# Reading a two-helix binder against ribosome-recycling factor

## The two chains and the site

The target is ribosome-recycling factor from Clostridium perfringens, possibly just one domain of it, a protein that helps free ribosomes for reuse after they finish a protein.

Target sequence: MIKDVIKKSEEKMNKTINSLNSELATMKAGRANPTMLDRIQVEYYGSMCPLNQVANVSSPEPRLLVITPWEKPMLKEIEKAILKSDLGINPNNDGTIIRLLVPELTEETRKNLVKNVKKVGEQAKVAIRSIRKDANDKVKNFKKEGTITEDEMKKGEDDIQKVTDKFVKEIDTIVAAKEKEIMSI

The binder is a minibinder of 66 residues.

Starting binder sequence: SIFEKFSKEELREILEEYEETQQEYISEFLELLKSGEASESVKDFYRNLLRQLADAIKEIKRLIAQ

The predicted pose of the binder on its target:
Amino acid sequence: MIKDVIKKSEEKMNKTINSLNSELATMKAGRANPTMLDRIQVEYYGSMCPLNQVANVSSPEPRLLVITPWEKPMLKEIEKAILKSDLGINPNNDGTIIRLLVPELTEETRKNLVKNVKKVGEQAKVAIRSIRKDANDKVKNFKKEGTITEDEMKKGEDDIQKVTDKFVKEIDTIVAAKEKEIMSI
Amino acid sequence: SIFEKFSKEELREILEEYEETQQEYISEFLELLKSGEASESVKDFYRNLLRQLADAIKEIKRLIAQ
């Protein structure tokens, strides 16, 4: 009875963690990612091809995209396609590869992202505490119904609090790591 | 050109076949280039084939549009 309440509470708390991680993943940190180029089409033998089909795209550094065409003459067509796109980044063509330098986040935007990360983290903690309240209410009701003793109820509430503290600490760790990521770019 | 004897309807059918073939050869050649294992002779074969196919498609489209 109490073990089942704790088990189900942990399942709900894990779903809260998964939801937190999913929401934080949508907060872009201004890093270069080859998928930024997915929508760019390049003319190849009179046909339009995705840029990533005519070239290798890599990100060797956090704000740098490197485009290496399979055929050197394609450099000019790739450069033209990037300039016509709404990407907003000027390509640097050295005759062998194209480099794109992704701009840094502004300090104002960085601070706003950090505020949002903290807000989402606090909302997750509220959800964890709500799950704790529901679990404690169930344990108290078992004691009221006579299916457990007062000592068993107090032990159950202590165990629920320990699980809660674990998940609150995990949220703090997740939020701190995301804040550090945003502040280091 | 050999395409001038065809009706516009026939040209549209030929164009569809040529464009499908073009996409197949483009995909094959780009995968070959990505592998890094093709000889220059094989690359030149594909370059000549794709150039000829692009020229044919351009001519067919011109005739349909007139």
């Amino acid at each position: 009875m109490i073990k089942d309440v704790i088990k189900k509470s942990e399942e709900k708390m894990n779903k809260t963690i998964n939801s937190l991680n999913s929401e934080l993943a949508t907060m872009k940190a201004g890093r270069a990612n080859p998928t930024m180029l997915d929508r760019i089409q390049v003319e190849y033998y009179g046909s339009m091809c995705p840029l990533n089909q005519v070239a290798n795209v890599s990100s060797p550094e956090p704000r740098l995209l490197v485009i290496t065409p399979w055929e050197k003459p394609m450099l000019k067509e790739i450069e033209k396609a990037i300039l016509k796109s709404d990407l907003g980044i000027n390509p640097n063509n050295d005759g062998t590869i194209i480099r794109l330098l992704v701009p840094e986040l502004t300090e104002e935007t960085r601070k706003n992202l950090v505020k949002n990360v903290k807000k989402v983290g606090e909302q997750a903690k509220v959800a964890i505490r709500s799950i704790r309240k529901d679990a404690n209410d169930k344990v108290k009701n078992f004691k009221k119904e006579g299916t457990i003793t007062e000592d068993e109820m107090k032990k159950g509430e202590d165990d629920i609090q320990k699980v809660t503290d674990k998940f609150v600490k995990e949220i703090d760790t997740i939020v701190a790591a995301k804040e550090k990521e945003i502040m280091s770019i | 050109s050999i395409f001038e004897k065809f009706s516009k309807e026939e040209l549209r059918e030929i164009l569809e076949e040529y464009e499908e073939t073009q996409q197949e050869y483009i995909s094959e050649f780009l995968e070959l280039l990505k592998s890094g294992e093709a000889s220059e002779s094989v690359k030149d074969f594909y370059r000549n084939l794709l150039r000829q196919l692009a020229d044919a498609i351009k001519e067919i489209k011109r005739l349909i549009a007139q």

Every structure and every verdict below is a prediction model's opinion of the interface, not a laboratory measurement.

What does the site offer? Target Tyr44, Ser47 and Cys49 lie in strands, Tyr45, Trp70 and Glu71 in loops, and Gln53 and Val54 in a helix. That makes three aromatic rings, one acid, and a mix of small polar and greasy side chains. The binder meets them with residues from its helix 1 and helix 2. A variant becomes the new parent sequence only if its predicted binding is stronger; otherwise its swaps are dropped.

## Around Tyr45 and Trp70

What happens if Q22Y + L33V + A54E changes two positions on helix 1 and one on helix 2? Predicted binding is much weaker. In the parent sequence, the Gln22 side chain hydrogen-bonds to the backbone of target Tyr45, Leu33 packs on target Trp70 and Glu71, and Ala54 only grazes Tyr45. For the variant, the model settles on no clear placement, so there are no new contacts to read. Valine's smaller side chain may fill the Trp70 side less well, but with three swaps made together the blame cannot be assigned.

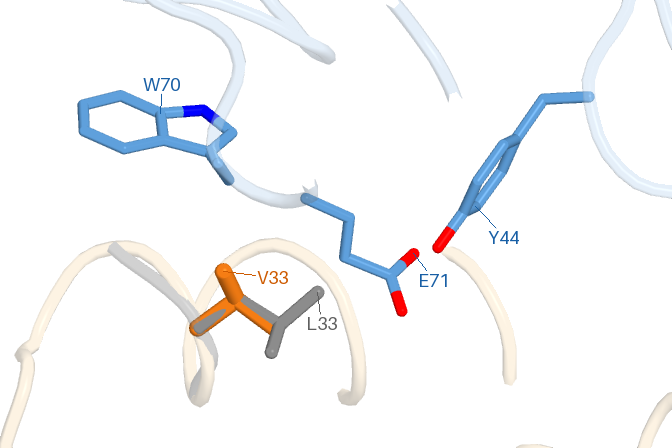
L33V, with the old side chain gray, the new one orange and target residues Tyr44, Trp70 and Glu71 blue, the variant laid onto the earlier design's pose. These views use one predicted model apiece and draw its polar contacts as dashes; only those that persist from model to model count as bonds in the text.

Does it matter which long side chain lies on the tryptophan? Try E19Q + K34R, both on helix 1. Predicted binding stays about the same, and the parent sequence is kept. Residue 19 has no steady contact with the target in either form. Lys34 packs on target Trp70, and so does Arg34. Both are long and positively charged, which probably explains why one can stand in for the other.

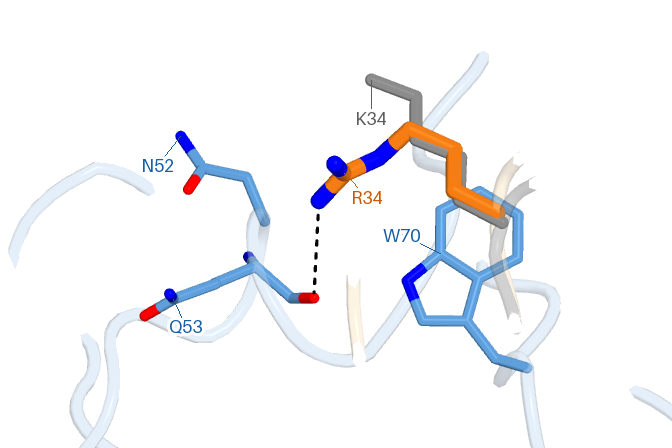
K34R near target residues Asn52, Gln53 and Trp70.

Now take Q22N + R47H: a shorter amide on helix 1, and a ring in place of a long charged chain on helix 2. What should we expect? This pair is expected to help, and it becomes the parent sequence. Asn22 keeps the hydrogen bond to the backbone of target Tyr45 and adds one to target Ser47. Arg47 makes a salt bridge with target Glu71, whereas His47 hydrogen-bonds to both Tyr45 and Glu71 and packs on Tyr45. Elsewhere, binder Ser27 gains a hydrogen bond to target Gln53, and Gln23 loses its bond to Ser47. Histidine is both aromatic and polar, which plausibly suits a tyrosine beside an acid, though the two swaps share the credit.

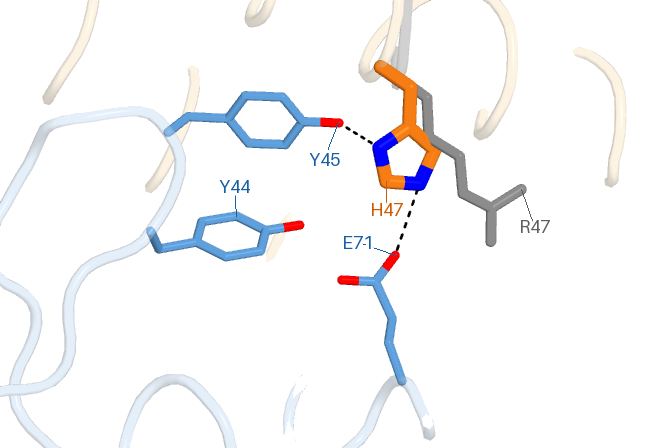
R47H near target residues Tyr44, Tyr45 and Glu71.

If an aromatic ring can sit near Tyr45 from helix 2, can one do so from helix 1? The variant is N22Y + F29L. It is expected to hurt badly. Tyr22 keeps the bond to the Tyr45 backbone and packs on that residue, but gives up Asn22's bond to target Ser47, which Gln23 picks up. Leu29 packs on target Tyr44, where Phe29 merely brushes Tyr44 and Glu71. Ser27 loses its bond to Gln53. These changes look too mixed to explain so large a drop; tyrosine's bulk at position 22 is one possible cause.

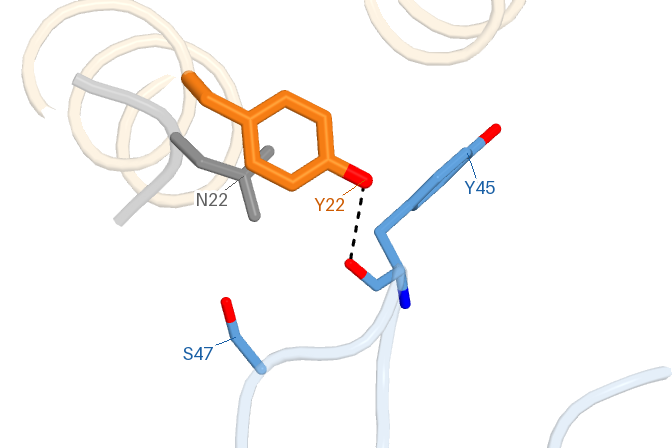
N22Y near target residues Tyr45 and Ser47.

What if a charge is reversed on helix 2 while the tryptophan contact is kept, as in K34R + R51E? Predicted binding is about the same, so neither swap is carried forward. Arg34 packs on target Trp70 just as Lys34 does, and residue 51 only skims target Tyr45, whether arginine or glutamate. His47 loses its hydrogen bond to Tyr45, at no visible cost. Position 51 probably touches too little for its charge to count.

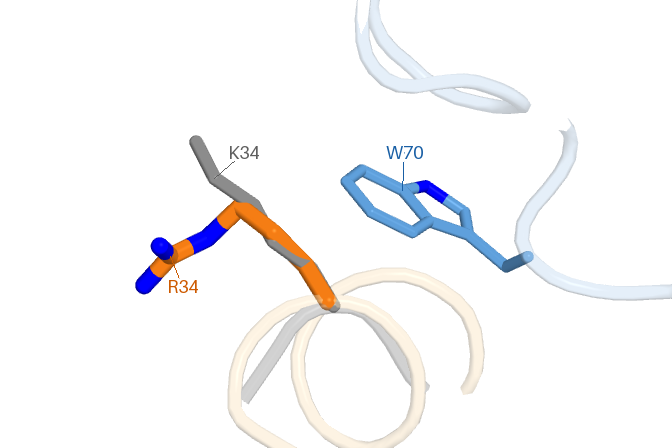
K34R near target residue Trp70.

## Phe29 and its greasy neighbours

Can a hydroxyl at position 29 make up for losing the ring at position 47? That is the question in F29Y + H47Q. Predicted binding is weaker, and the parent sequence stands. Tyr29 does gain a hydrogen bond to target Glu71 and packs on it, where Phe29 hardly reaches. Gln47 keeps the bond to Glu71 but loses both the hydrogen bond to target Tyr45 and the packing on it. Glutamine has no aromatic ring to offer that tyrosine, which may be the larger effect, though the swaps are not separated.

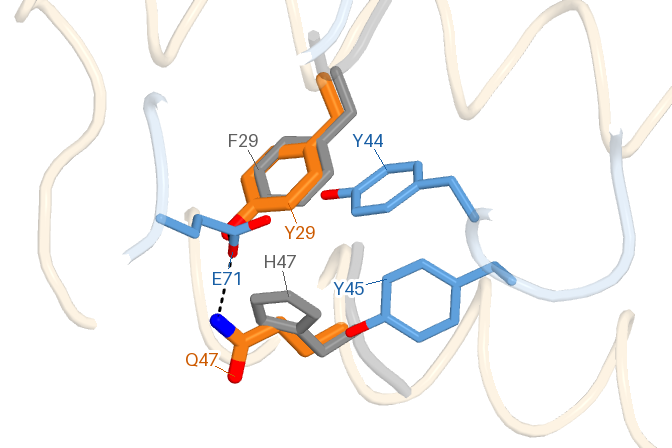
H47Q and F29Y near target residues Tyr44, Tyr45 and Glu71.

How much does the shape of helix 1 itself matter? S27Q + F29P puts a longer side chain and a proline into its middle. The prediction is much weaker binding. Ser27 hydrogen-bonds to target Gln53 and Phe29 lightly touches Tyr44 and Glu71 in the parent sequence, but the variant has no placement the model trusts. Proline generally disrupts a helix, so it is the natural suspect, while Q27 remains untested on its own.

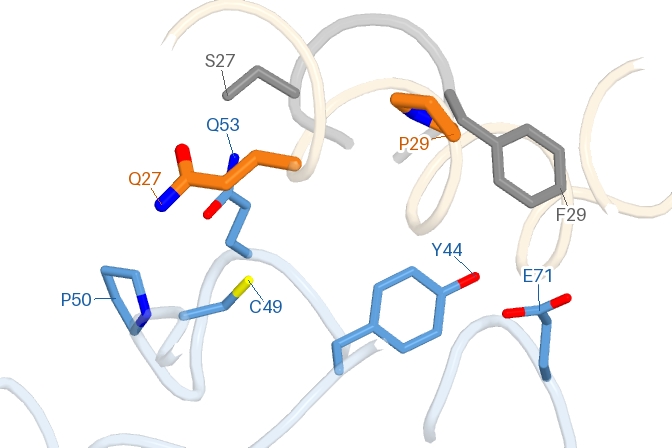
F29P and S27Q near target residues Tyr44, Cys49, Pro50, Gln53 and Glu71, the variant laid onto the earlier design's pose.

Would more bulk help against the tryptophan? Consider L33F on helix 1 + A54R on helix 2. Predicted binding is far weaker, even though the swapped residues keep good company: Phe33 still packs on target Trp70 and Glu71, and Arg54 packs on Tyr45, where Ala54 only grazes it. The losses are next door, where Leu30 no longer packs on target Val54 and His47 drops its hydrogen bond to Tyr45. Larger side chains may be crowding their neighbours, but which of the two matters more is unknown.

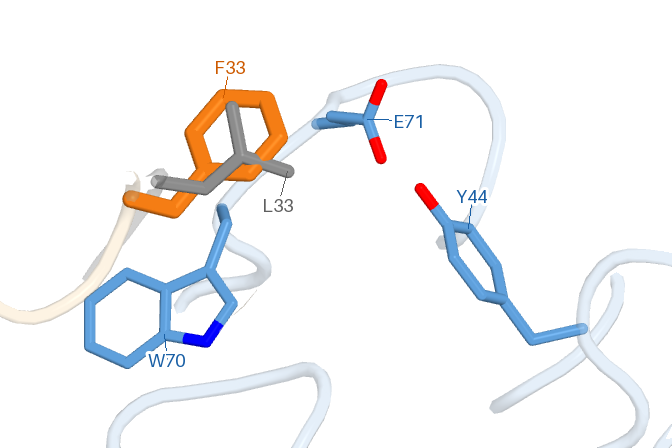
L33F near target residues Tyr44, Trp70 and Glu71.

Leu30 packs on target Tyr44, Gln53 and Val54. Could a tyrosine there do more, in L30Y + K34R? It is expected to hurt, and by a wide margin. Tyr30 packs on Tyr44, Val54 and Trp70 and hydrogen-bonds to Glu71, while Arg34 stays on Trp70. Ile26 gains packing on Cys49, and Phe29 on Glu71. Yet Ser27 loses its bond to Gln53, Leu33 its packing on Trp70, and His47 its hydrogen bond to Tyr45. K34R changes little in two earlier pairings, so suspicion falls on L30Y, whose larger, more polar side chain may displace the others.

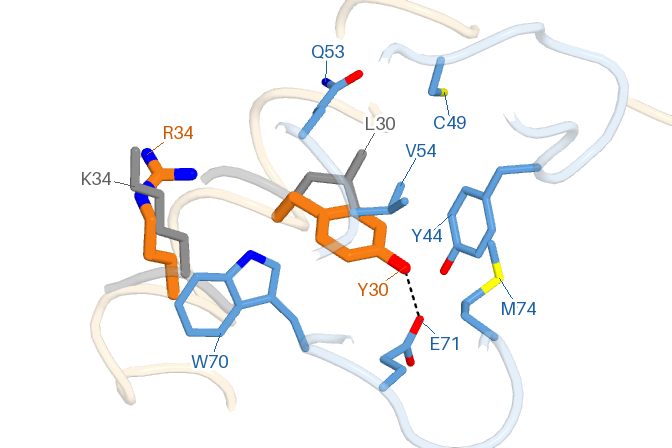
L30Y and K34R near target residues Tyr44, Cys49, Gln53, Val54, Trp70, Glu71 and Met74.

What if three contact positions change together, as in F29K + K34A + L50Y? Predicted binding is much weaker. The parent sequence has Phe29 brushing target Tyr44 and Glu71, Lys34 packed on Trp70, and Leu50 on helix 2 packed on Tyr45. The variant yields no dependable placement, so its contacts cannot be compared. Alanine is too short to replace lysine's reach over the tryptophan, which may contribute, but nothing here isolates it.

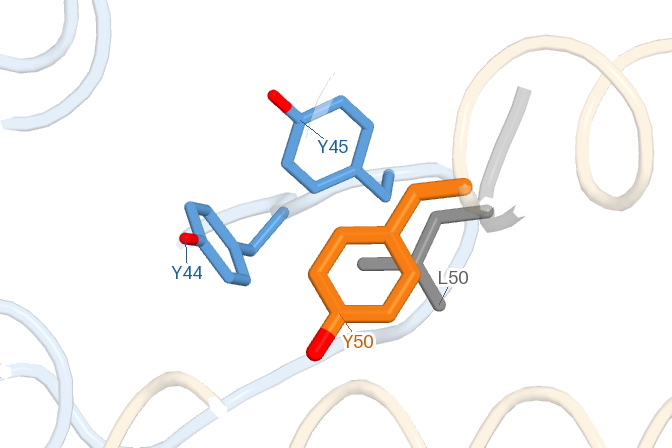
L50Y near target residues Tyr44 and Tyr45.

## The Trp70 edge and the far side of the helices

Position 34 returns with a different partner in K34R + A54S. Does the company matter? This time predicted binding is stronger, and both swaps enter the parent sequence. Arg34 packs on target Trp70 as lysine does, while Ser54 packs on target Tyr45, which Ala54 barely reaches. Since K34R makes little difference beside E19Q or R51E, the serine is the likelier source of the gain, perhaps because it is small and polar. No variant tests it alone.

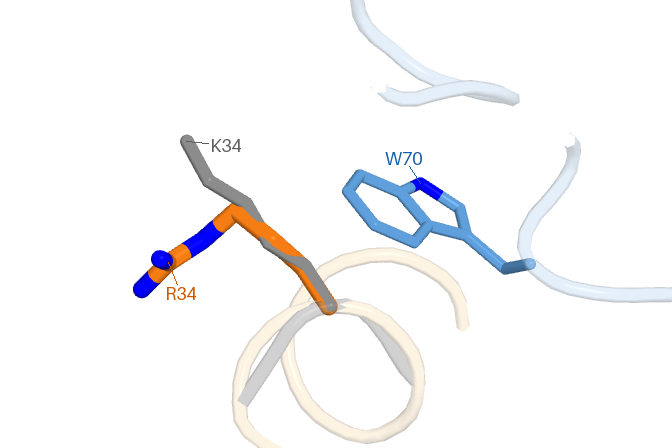
K34R near target residue Trp70.

Are positions that never touch the target free to change? T21V on helix 1 + E40K on helix 2 puts this to the test. Predicted binding is far weaker. Neither residue has steady contact with the target before or after. Around them, Ile26 gains packing on target Tyr45, Asn22 loses its bond to Ser47, and Phe29 loses its packing on Tyr44. These shifts do not account for the size of the fall.

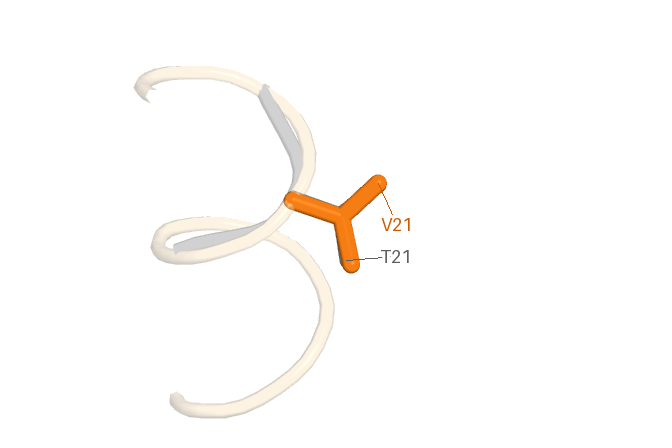
T21V, with no target residue close enough to be drawn.

How does the site respond to plain greasy side chains, in F29L + R34V + H47L? Badly, by this prediction: binding is much weaker. In the parent sequence, Phe29 packs on target Tyr44, Arg34 packs on Trp70, and His47 hydrogen-bonds to Tyr45 and Glu71 while packing on Tyr45. The model finds no convincing placement for the variant. Leucine cannot make histidine's side-chain hydrogen bonds, a likely part of the loss, though three swaps are tangled together.

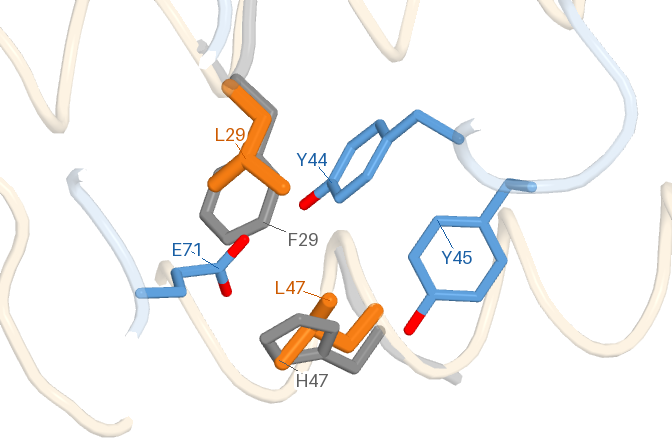
H47L and F29L near target residues Tyr44, Tyr45 and Glu71, the variant laid onto the earlier design's pose.

If histidine serves at position 47, might it serve at 29 as well? The variant is F29H + R34S. Predicted binding is again much weaker. His29 packs on target Tyr44 and hydrogen-bonds to both Tyr44 and Glu71, Ser34 still packs on Trp70, and Ile26 gains packing on Tyr45. But His47 loses its packing on Tyr45 and its bond to Glu71. The new polar contacts apparently do not repay that loss, and serine's shortness at 34 may add to it.

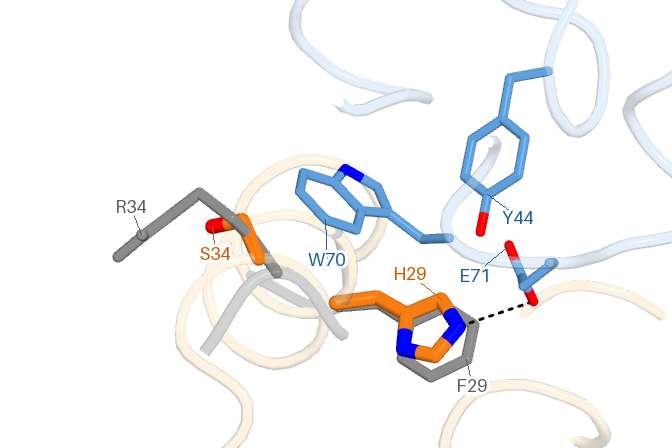
F29H and R34S near target residues Tyr44, Trp70 and Glu71.

And can the greasy patch take something flexible or something small, as in F29M + L30S? It is expected to hurt severely. Met29 only skims target Tyr44 and Glu71, where Phe29 packs on Tyr44. Ser30 packs on Gln53 and hydrogen-bonds to its backbone, but gives up Leu30's packing on Tyr44 and Val54. Ile26 gains Cys49. A small polar serine probably cannot cover that greasy surface, although F29M may share the blame.

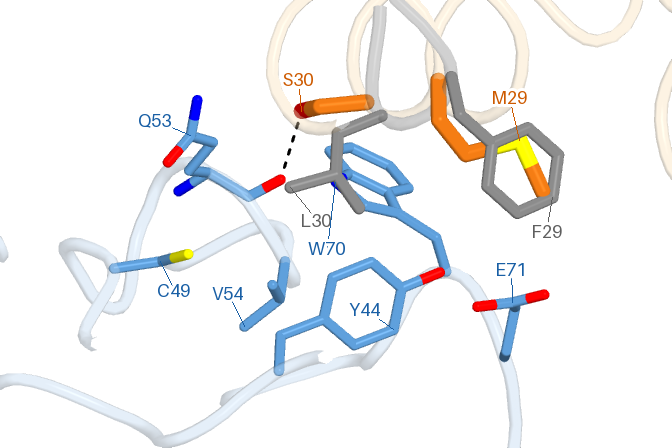
L30S and F29M near target residues Tyr44, Cys49, Gln53, Val54, Trp70 and Glu71.

What of three more positions away from the target: E9A + S35T on helix 1 and S41E on helix 2? Predicted binding is stronger, and all three swaps are kept. None of these residues has steady contact with the target before or after, so the contacts do not explain the gain. An effect on the binder's own fold is possible, but it is only a guess.

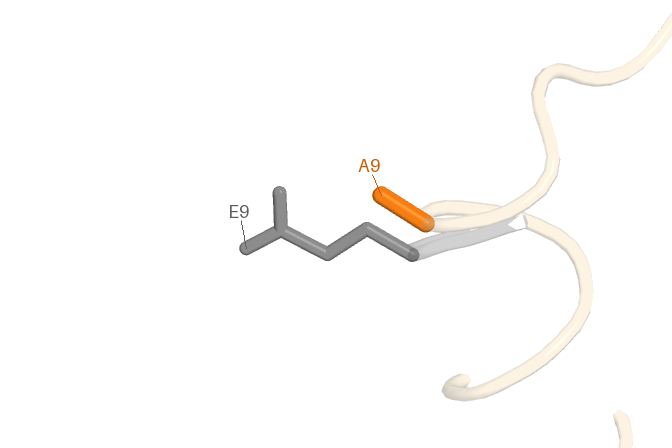
E9A, with no target residue close enough to be drawn.

This parent sequence is the best of all, with predicted binding far stronger than that of the starting design and an interface modelled with confidence. It combines Q22N, R47H, K34R, A54S, E9A, S35T and S41E.

Final binder sequence: SIFEKFSKAELREILEEYEETNQEYISEFLELLRTGEASEEVKDFYHNLLRQLSDAIKEIKRLIAQ

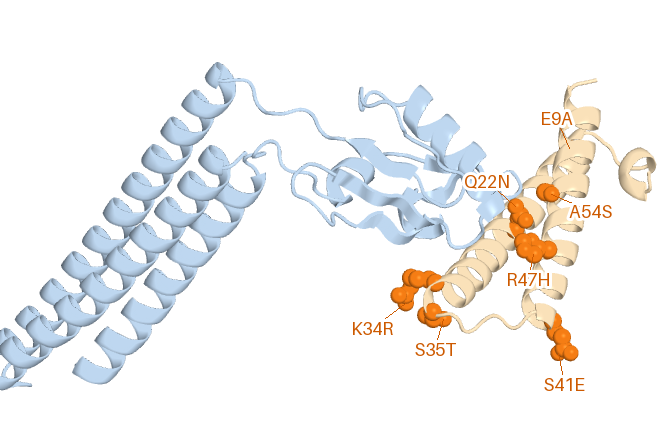
The whole final complex, with the target pale blue, the binder pale orange and the side chains that differ from the start shown as orange spheres.

## What this target wants from a binder

The predictions favor greasy side chains on helix 1 facing target Tyr44, Val54 and Trp70. Leucine is the best seen at 30 and 33: tyrosine or serine at 30, and valine or phenylalanine at 33, all appear in weaker variants. Phenylalanine holds at 29 against every replacement tried, though each came with a partner.

Around target Tyr45, they favor a compact amide at 22, histidine at 47, leucine at 50 and a small serine at 54. Tyrosine at 22 falls both times, and glutamate or arginine at 54 also lands in much weaker variants. Over Trp70, position 34 wants a long, positively charged side chain; lysine and arginine look nearly interchangeable, while alanine, valine and serine appear only in variants that fall.

What should be avoided? Proline within helix 1, extra bulk where leucine already fits, and the belief that a new hydrogen bond always pays for lost packing. Residues far from the target deserve care too, since swaps there go with both a large loss and a gain that the contacts cannot explain. Most of these lessons come from swaps made together, so they are leads to test one at a time.